Target, DNA-directed RNA polymerase subunit Rpo11 from unclassified Candidatus Micrarchaeota: MKILVDEKDELQVAFENADLGIVNMVARKLVDDKDVDYAACDYTHPLEKTVVLSLKCNSPKKKLIKAVDSLEATMEELKAAVQATQ

Starting minibinder: SSKRERKREFKKLIKMLIKRLEPGEDLKNLLEDLAKRYEKVVDEAKSAEELEENALKAFSDFGEKVLKTHGSEKLAEIQLRVLVFHFRAMQ

Predicted structure:
Amino acid sequence: MKILVDEKDELQVAFENADLGIVNMVARKLVDDKDVDYAACDYTHPLEKTVVLSLKCNSPKKKLIKAVDSLEATMEELKAAVQATQ
Amino acid sequence: SSKRERKREFKKLIKMLIKRLEPGEDLKNLLEDLAKRYEKVVDEAKSAEELEENALKAFSDFGEKVLKTHGSEKLAEIQLRVLVFHFRAMQ
Repeated sequence: MKILVDEKDELQVAFENADLGIVNMVARKLVDDKDVDYAACDYTHPLEKTVVLSLKCNSPKKKLIKAVDSLEATMEELKAAVQATQ
Repeated sequence: SSKRERKREFKKLIKMLIKRLEPGEDLKNLLEDLAKRYEKVVDEAKSAEELEENALKAFSDFGEKVLKTHGSEKLAEIQLRVLVFHFRAMQ
């Protein structure tokens, strides 16, 4: 993984894998944050398996941390709810 | 916080990833090797910039090794959690 842009108000990170799905889930969490100006992910090249996550907002590293934690908490709640119905 | 605490917390992250993801032996060994390399990066760093640069290099090299072994569809999740750990540590 490589940081492509590391600015006060912009972060871009490249991930070396084919799984766009998990990175896209993080981008969707970021878009739901009203203080996030822009969040998206896409492949850098049609044939390459490098996914770039792009984020524009104030304090983008803190927003990324919050989004990943929120995704983790959601998955934990779903697991607990399934176990409670058994 | 201290170098000792950083190393301990990263090792805890790697152990948690192994427990939750239940990786095959090859990916487990690569994760354990990443923890050892991170410890060296922390011990040898002379500045915050050197720590950041060398930690990111270690994470990049780990990703390349996983892809070469066809080791895991779990790679993006591991990379995200390691990156979040790194950003917290560098605050």

All structures and binding changes here are computational predictions, not experimental observations.

## Phe59→Arg

In the starting design, our first template, Phe59 of helix 3 rests against the target's Met1. Would Phe59→Arg leave the binder binding any differently?

Yes, far more weakly, the model predicts. The binder adopts another pose, with the arginine against the target's Asn17. A charged side chain is probably a poor partner for nonpolar methionine.

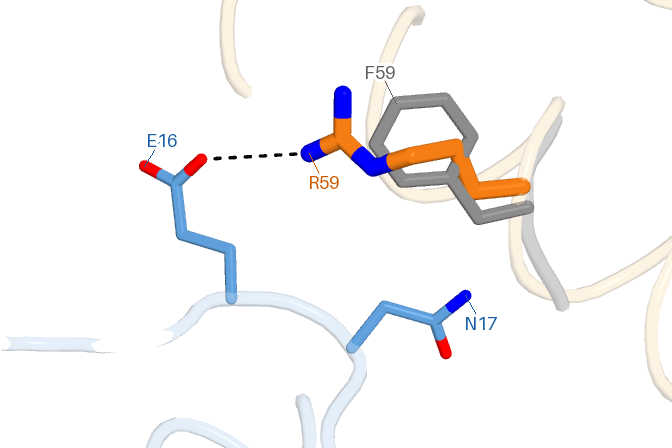
Phe59→Arg near the target's Glu16 and Asn17, with the old binder overlaid on the new pose, the old side chain gray, the new one orange and target residues blue. These views use one predicted model apiece and draw its polar contacts as dashes; some don't hold up in repeat predictions, and the text doesn't count them.

## Leu80→Trp

Leu80, in helix 4, nestles against the target's Phe15 and Val26. Is the binder improved by Leu80→Trp?

It appears not; predicted binding worsens sharply. The model cannot place this variant with confidence, so its contacts are unknown. Tryptophan may simply be too big for this hydrophobic site.

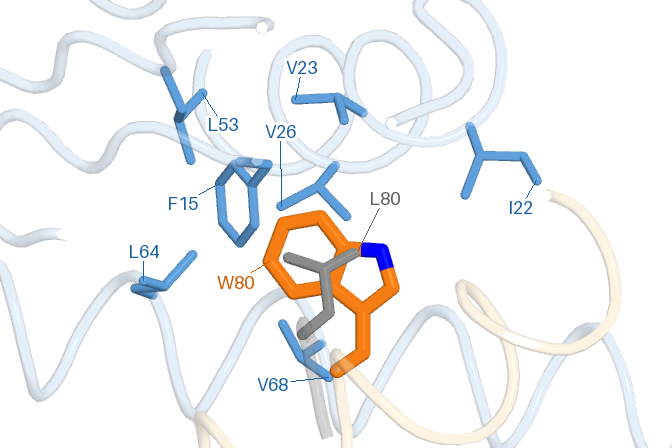
Leu80→Trp with target residues including Phe15, Ile22 and Val26.

## Arg88→Met

Arg88, in helix 4, lies against the target's Ile65 and forms a salt bridge with its Asp69. If Arg88→Met were made, would binding suffer?

Yes, it is expected to suffer badly. Methionine keeps the Ile65 contact but cannot pair with Asp69, which suggests that the charge matters. The binder's Leu67 also leaves the target's Glu16.

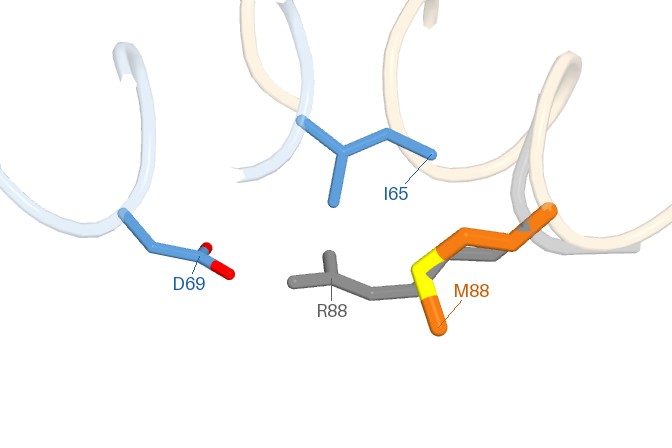
Arg88→Met with the target's Ile65 and Asp69.

## Leu67→Asn

The binder's loop residue Leu67 touches the target's Glu16 and Asn17. How would binding shift with Leu67→Asn?

It would probably strengthen greatly, and this variant becomes the template. Asn67 only grazes Asn17, but helix 3 gains contacts: Phe59 makes a backbone-to-backbone hydrogen bond with the target's Met1, Ser60 meets its Lys2, and Glu64 forms a salt bridge with that lysine. A smaller, polar loop residue may suit these polar surroundings and let the helix settle closer.

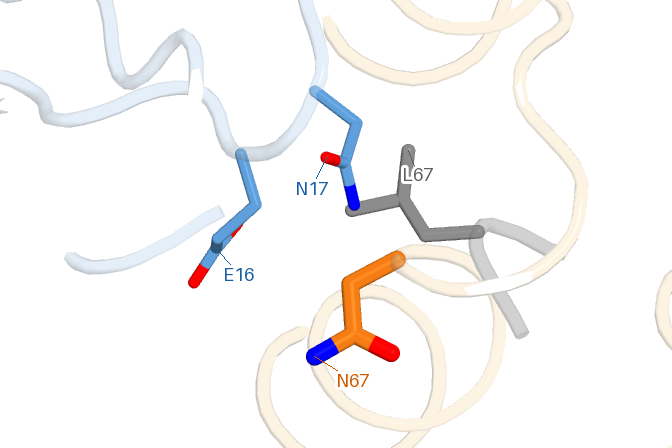
Leu67→Asn with the target's Glu16 and Asn17.

## Gln91→Arg

Gln91, the binder's last residue, just brushes the target's Ile65. Is there any binding penalty from Gln91→Arg?

Yes, a penalty is predicted. Arginine finds no lasting partner. The binder's Gly63 and Leu83 gain contacts, but its Ser72 loses a backbone hydrogen bond to the target's Asp19. Repulsion from the target's Lys61 and Lys62 is possible, though the contacts do not establish it.

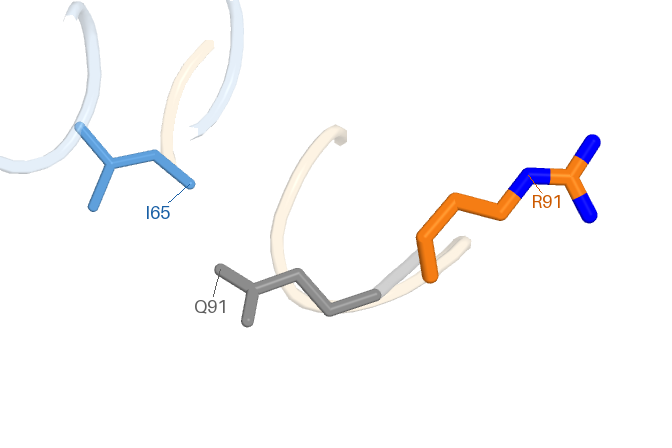
Gln91→Arg with the target's Ile65.

## Gln91→Ser

What effect on affinity comes from Gln91→Ser, at that same light contact with the target's Ile65?

The model finds no discernible effect, and the template keeps glutamine. Serine makes no stable contact, so the touch on Ile65 seems dispensable.

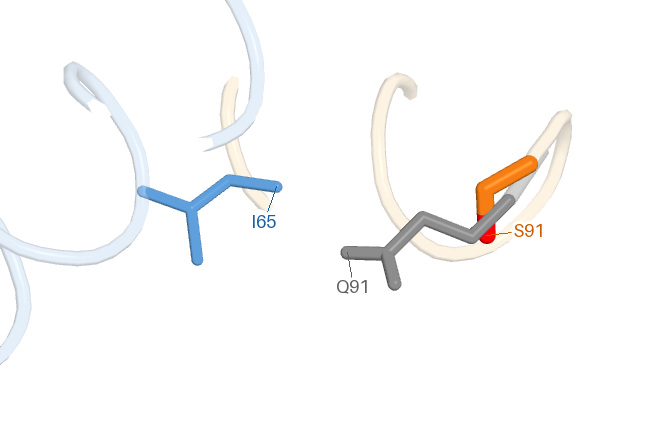
Gln91→Ser with the target's Ile65.

## Phe59→Lys

The template's Phe59 now holds the target's Met1 through both packing and a backbone hydrogen bond. Would Phe59→Lys change binding?

Yes, the variant is predicted to bind much more weakly. The pose changes, leaving lysine in glancing contact with the target's Asn17. As with arginine, a positive charge seems incompatible with the seat on Met1.

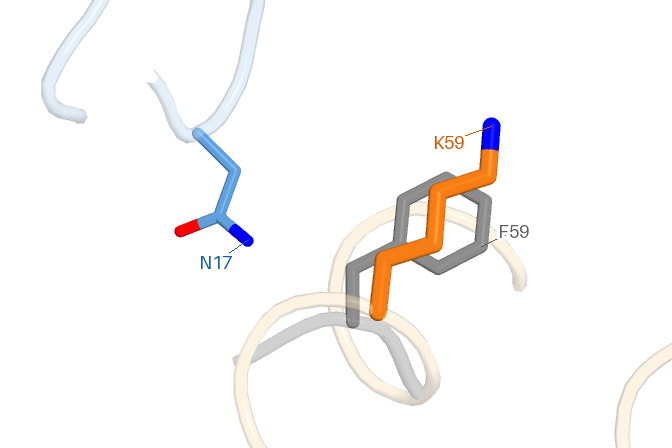
Phe59→Lys near the target's Asn17, with the old binder overlaid on the new pose.

## Ser60→Leu

Ser60, in helix 3, sits against the target's Lys2. Does Ser60→Leu improve the binder?

Apparently not; computed binding falls steeply. Leucine moves onto the target's Met1, while the binder's Phe59 loses both its packing and its hydrogen bond there. The larger side chain seems to displace its neighbor, and new helix 4 contacts do not compensate.

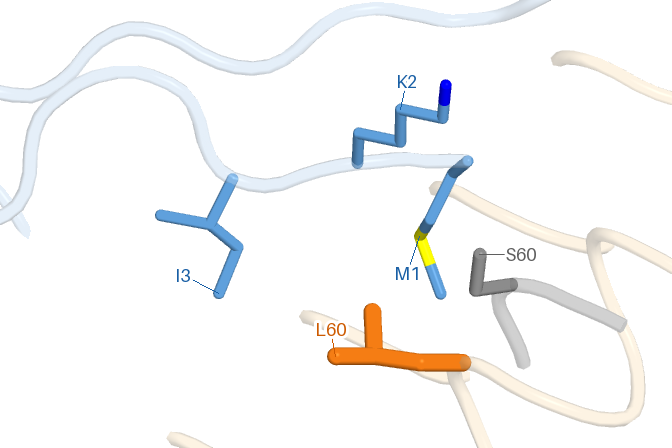
Ser60→Leu with the target's Met1, Lys2 and Ile3.

## Arg81→Glu

Arg81, in helix 4, leans on the target's Glu72 and forms a salt bridge with it. Would binding suffer under Arg81→Glu?

Yes, severely, according to the prediction. Two negative charges now face each other, likely turning attraction into repulsion. The binder's Ser72 also loses its hold on the target's Ala18 and Asp19.

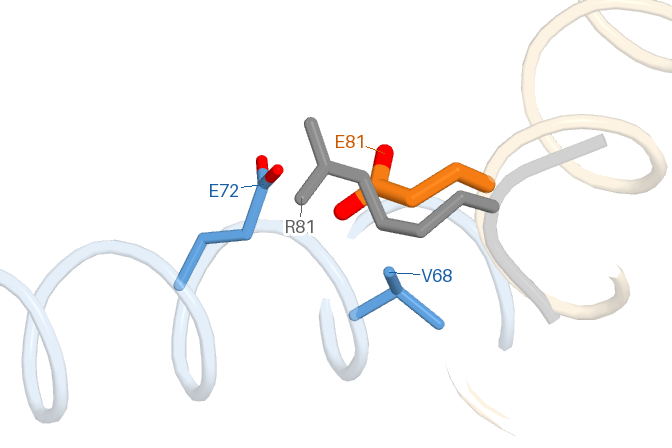
Arg81→Glu with the target's Val68 and Glu72.

## Phe59→Ile

How would binding shift if the binder took on Phe59→Ile, at its contact with the target's Met1?

It would likely weaken a great deal. Isoleucine still touches Met1, but the backbone hydrogen bond disappears, as does the binder's Ser60 contact with the target's Lys2. Helix 4 gains some packing, yet hydrophobicity alone seems insufficient to hold helix 3 in place.

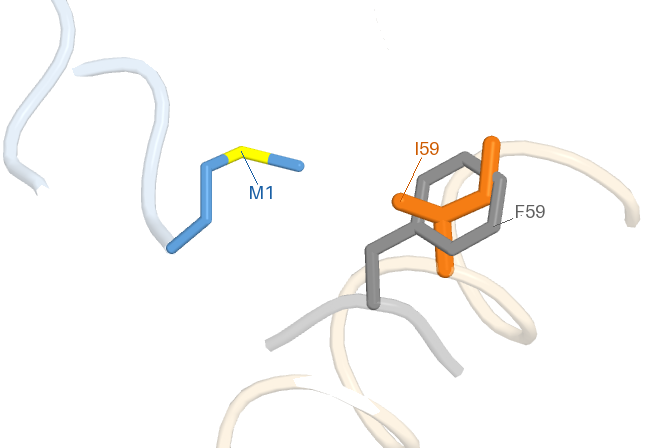
Phe59→Ile with the target's Met1.

## Phe59→Ala

Does Phe59→Ala, which trims the side chain facing the target's Met1 to a methyl group, carry any binding penalty?

Yes, a large one is predicted. Alanine still reaches Met1, but the backbone hydrogen bond and the neighboring contact with the target's Lys2 are lost again. The ring's broad surface may be what positions this stretch of helix.

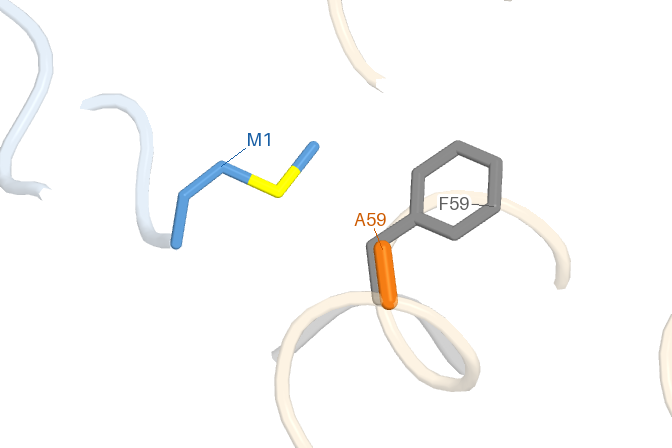
Phe59→Ala with the target's Met1.

## Leu83→Phe

Leu83, in helix 4, fits against the target's Met1, Val13 and Phe15. What does Leu83→Phe do to affinity?

Predicted affinity drops sharply. The ring keeps Met1 and Val13 and reaches the target's Ile3 and Leu64, but loses Phe15. Helix 3 gives up its hydrogen bond to Met1 and its contacts with the target's Lys2, suggesting that extra bulk here pries it away.

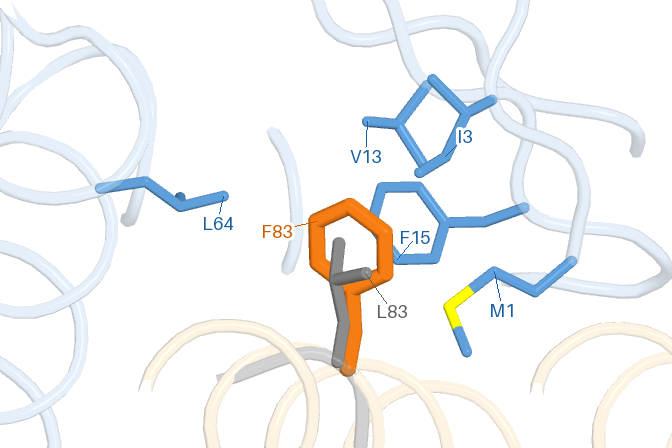
Leu83→Phe with the target's Met1, Ile3, Val13, Phe15 and Leu64.

## Arg81→Ile

Would Arg81→Ile, replacing the salt-bridge partner of the target's Glu72 with a nonpolar residue, alter binding?

Yes, much weaker binding is expected. Isoleucine hardly reaches Glu72, and helix 3 loses its hydrogen bond to the target's Met1. No like charges meet at position 81 this time, so losing the arginine appears costly in itself.

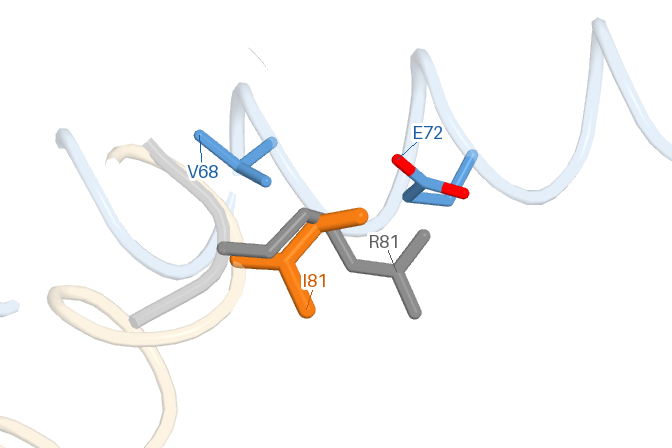
Arg81→Ile with the target's Val68 and Glu72.

## Gln91→Leu

Is the binder improved by Gln91→Leu, where its tail skims the target's Ile65?

It appears not; modelled binding is far worse. Leucine lies against the target's Lys61 and Lys62, while the binder's Glu73 comes away from the target's Asp19. These changes do not readily explain so large a drop.

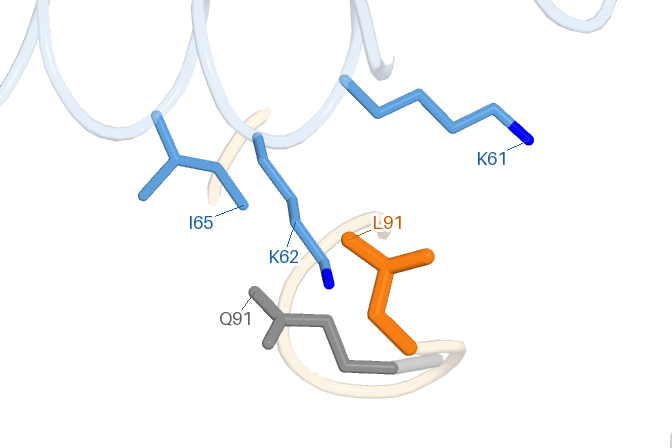
Gln91→Leu with the target's Lys61, Lys62 and Ile65.

## Arg81→Asn

If Arg81→Asn put a short, neutral, polar residue opposite the target's Glu72, would binding suffer?

Yes, the predicted loss is large. Asparagine makes no sustained contact, and the binder's Ser60 and Glu64 let go of the target's Lys2. All three replacements suggest that position 81 needs reach and positive charge.

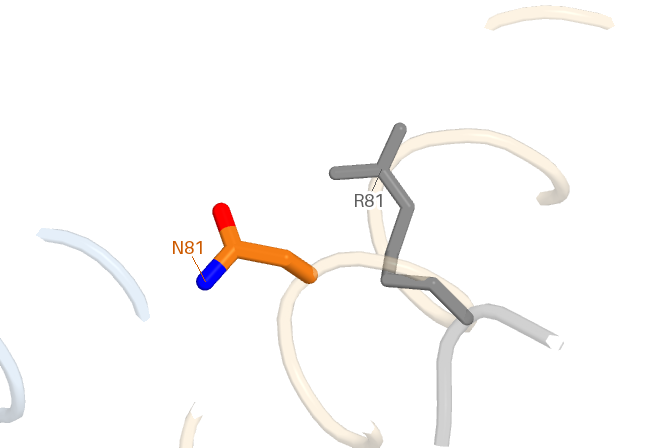
Arg81→Asn with the old binder overlaid on the new pose and no target residue near enough to draw.

## Phe59→Leu

How would binding respond to Phe59→Leu, another hydrophobic option beside the target's Met1?

It would likely weaken, though less than with the other replacements here. Leucine keeps the Met1 packing but loses the backbone hydrogen bond, and the binder's Ser60 leaves the target's Lys2. Leucine may mimic the ring's reach better than isoleucine or alanine does, without matching it.

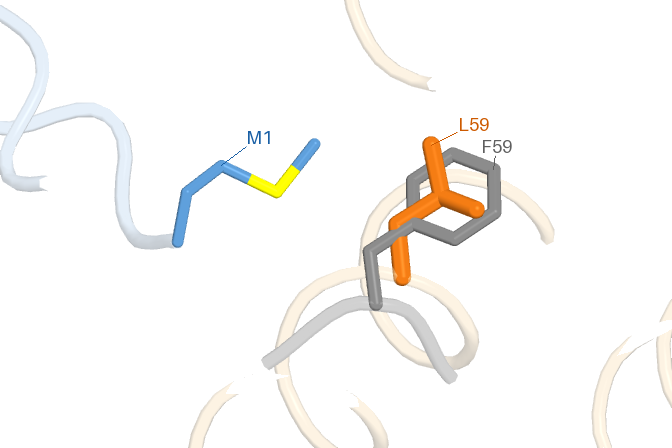
Phe59→Leu with the target's Met1.

## Phe87→Trp

Phe87, in helix 4, sits among the target's Ile3, Leu11, Lys61, Leu64 and Ile65. Is there a binding penalty for Phe87→Trp?

Yes, the model predicts one. Tryptophan keeps all of these except Ile65. The binder gains a salt bridge from Glu52 to the target's Lys61 and a hydrogen bond from Ser60 to its Met1, but loses the Phe59 hydrogen bond and the contacts with the target's Lys2. The larger ring probably forces a less favorable fit.

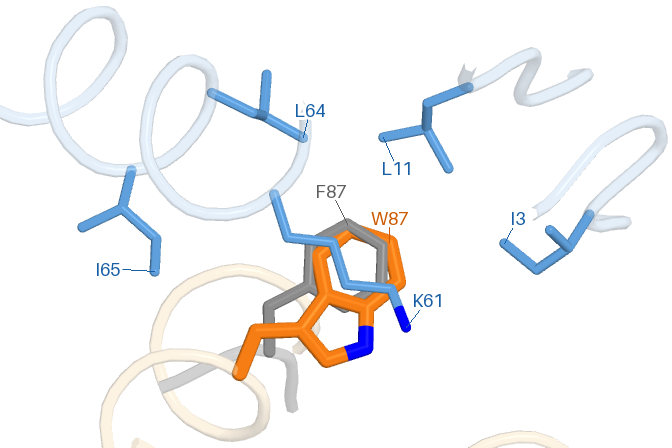
Phe87→Trp with the target's Ile3, Leu11, Lys61, Leu64 and Ile65.

## Lys74→Ile

Lys74, in helix 4, has no consistent contact with the target. What effect does Lys74→Ile have on affinity?

Predicted affinity increases, and this variant becomes the template. Isoleucine makes no lasting target contact either. The binder's Leu83 gains the target's Leu64, while its Ser72 loses the target's Ala18. The effect is presumably indirect, and the contacts leave its cause unclear.

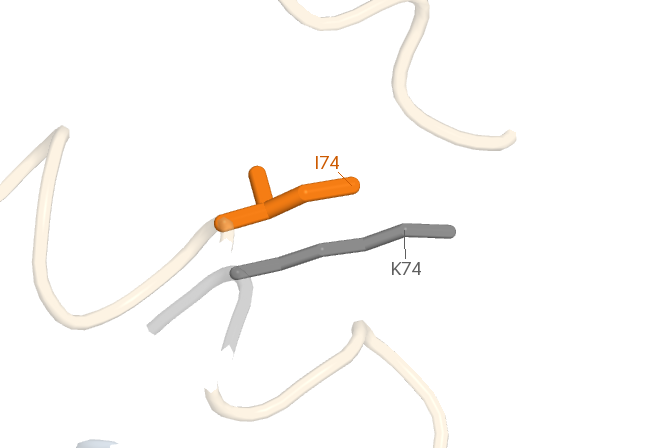
Lys74→Ile, with no target residue near enough to draw.

## What this target wants

The best design carries Leu67→Asn and Lys74→Ile, and is predicted to bind far better than the start, with a confidently modelled interface.

Final sequence: SSKRERKREFKKLIKMLIKRLEPGEDLKNLLEDLAKRYEKVVDEAKSAEELEENALKAFSDFGEKVNKTHGSEILAEIQLRVLVFHFRAMQ

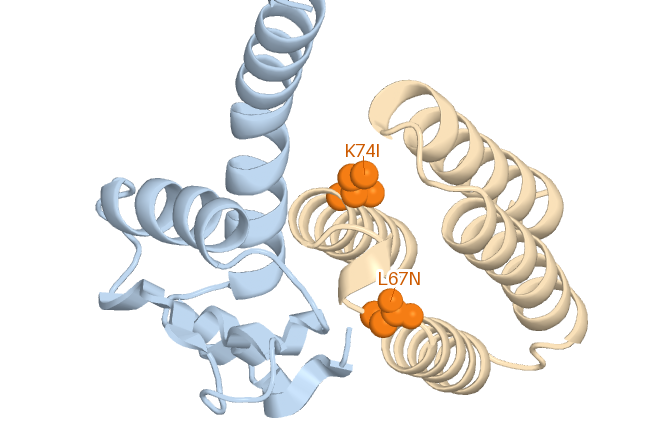
The final complex, with the target pale blue, the binder pale orange and the side chains that differ from the start as orange spheres.

The predictions favor a closely fitted hydrophobic face on helix 4. The binder's Leu80, Leu83, Val84 and Phe87 cover a target surface that includes Val13, Phe15, Val26, Leu64 and Ile65. Enlarging position 80, 83 or 87 is disfavored. Beside this face, the predictions favor Arg81 and Arg88, paired with the target's Glu72 and Asp69, over every neutral or acidic replacement tried.

On helix 3, they favor phenylalanine at 59 against the target's Met1, with small Ser60 and acidic Glu64 meeting its Lys2. Charged or aliphatic residues at 59, and leucine at 60, are best avoided. At the margins, the binder fares better in the model with asparagine at 67 and isoleucine at 74, apparently through indirect effects, while position 91 accepts glutamine or serine but disfavors arginine and leucine.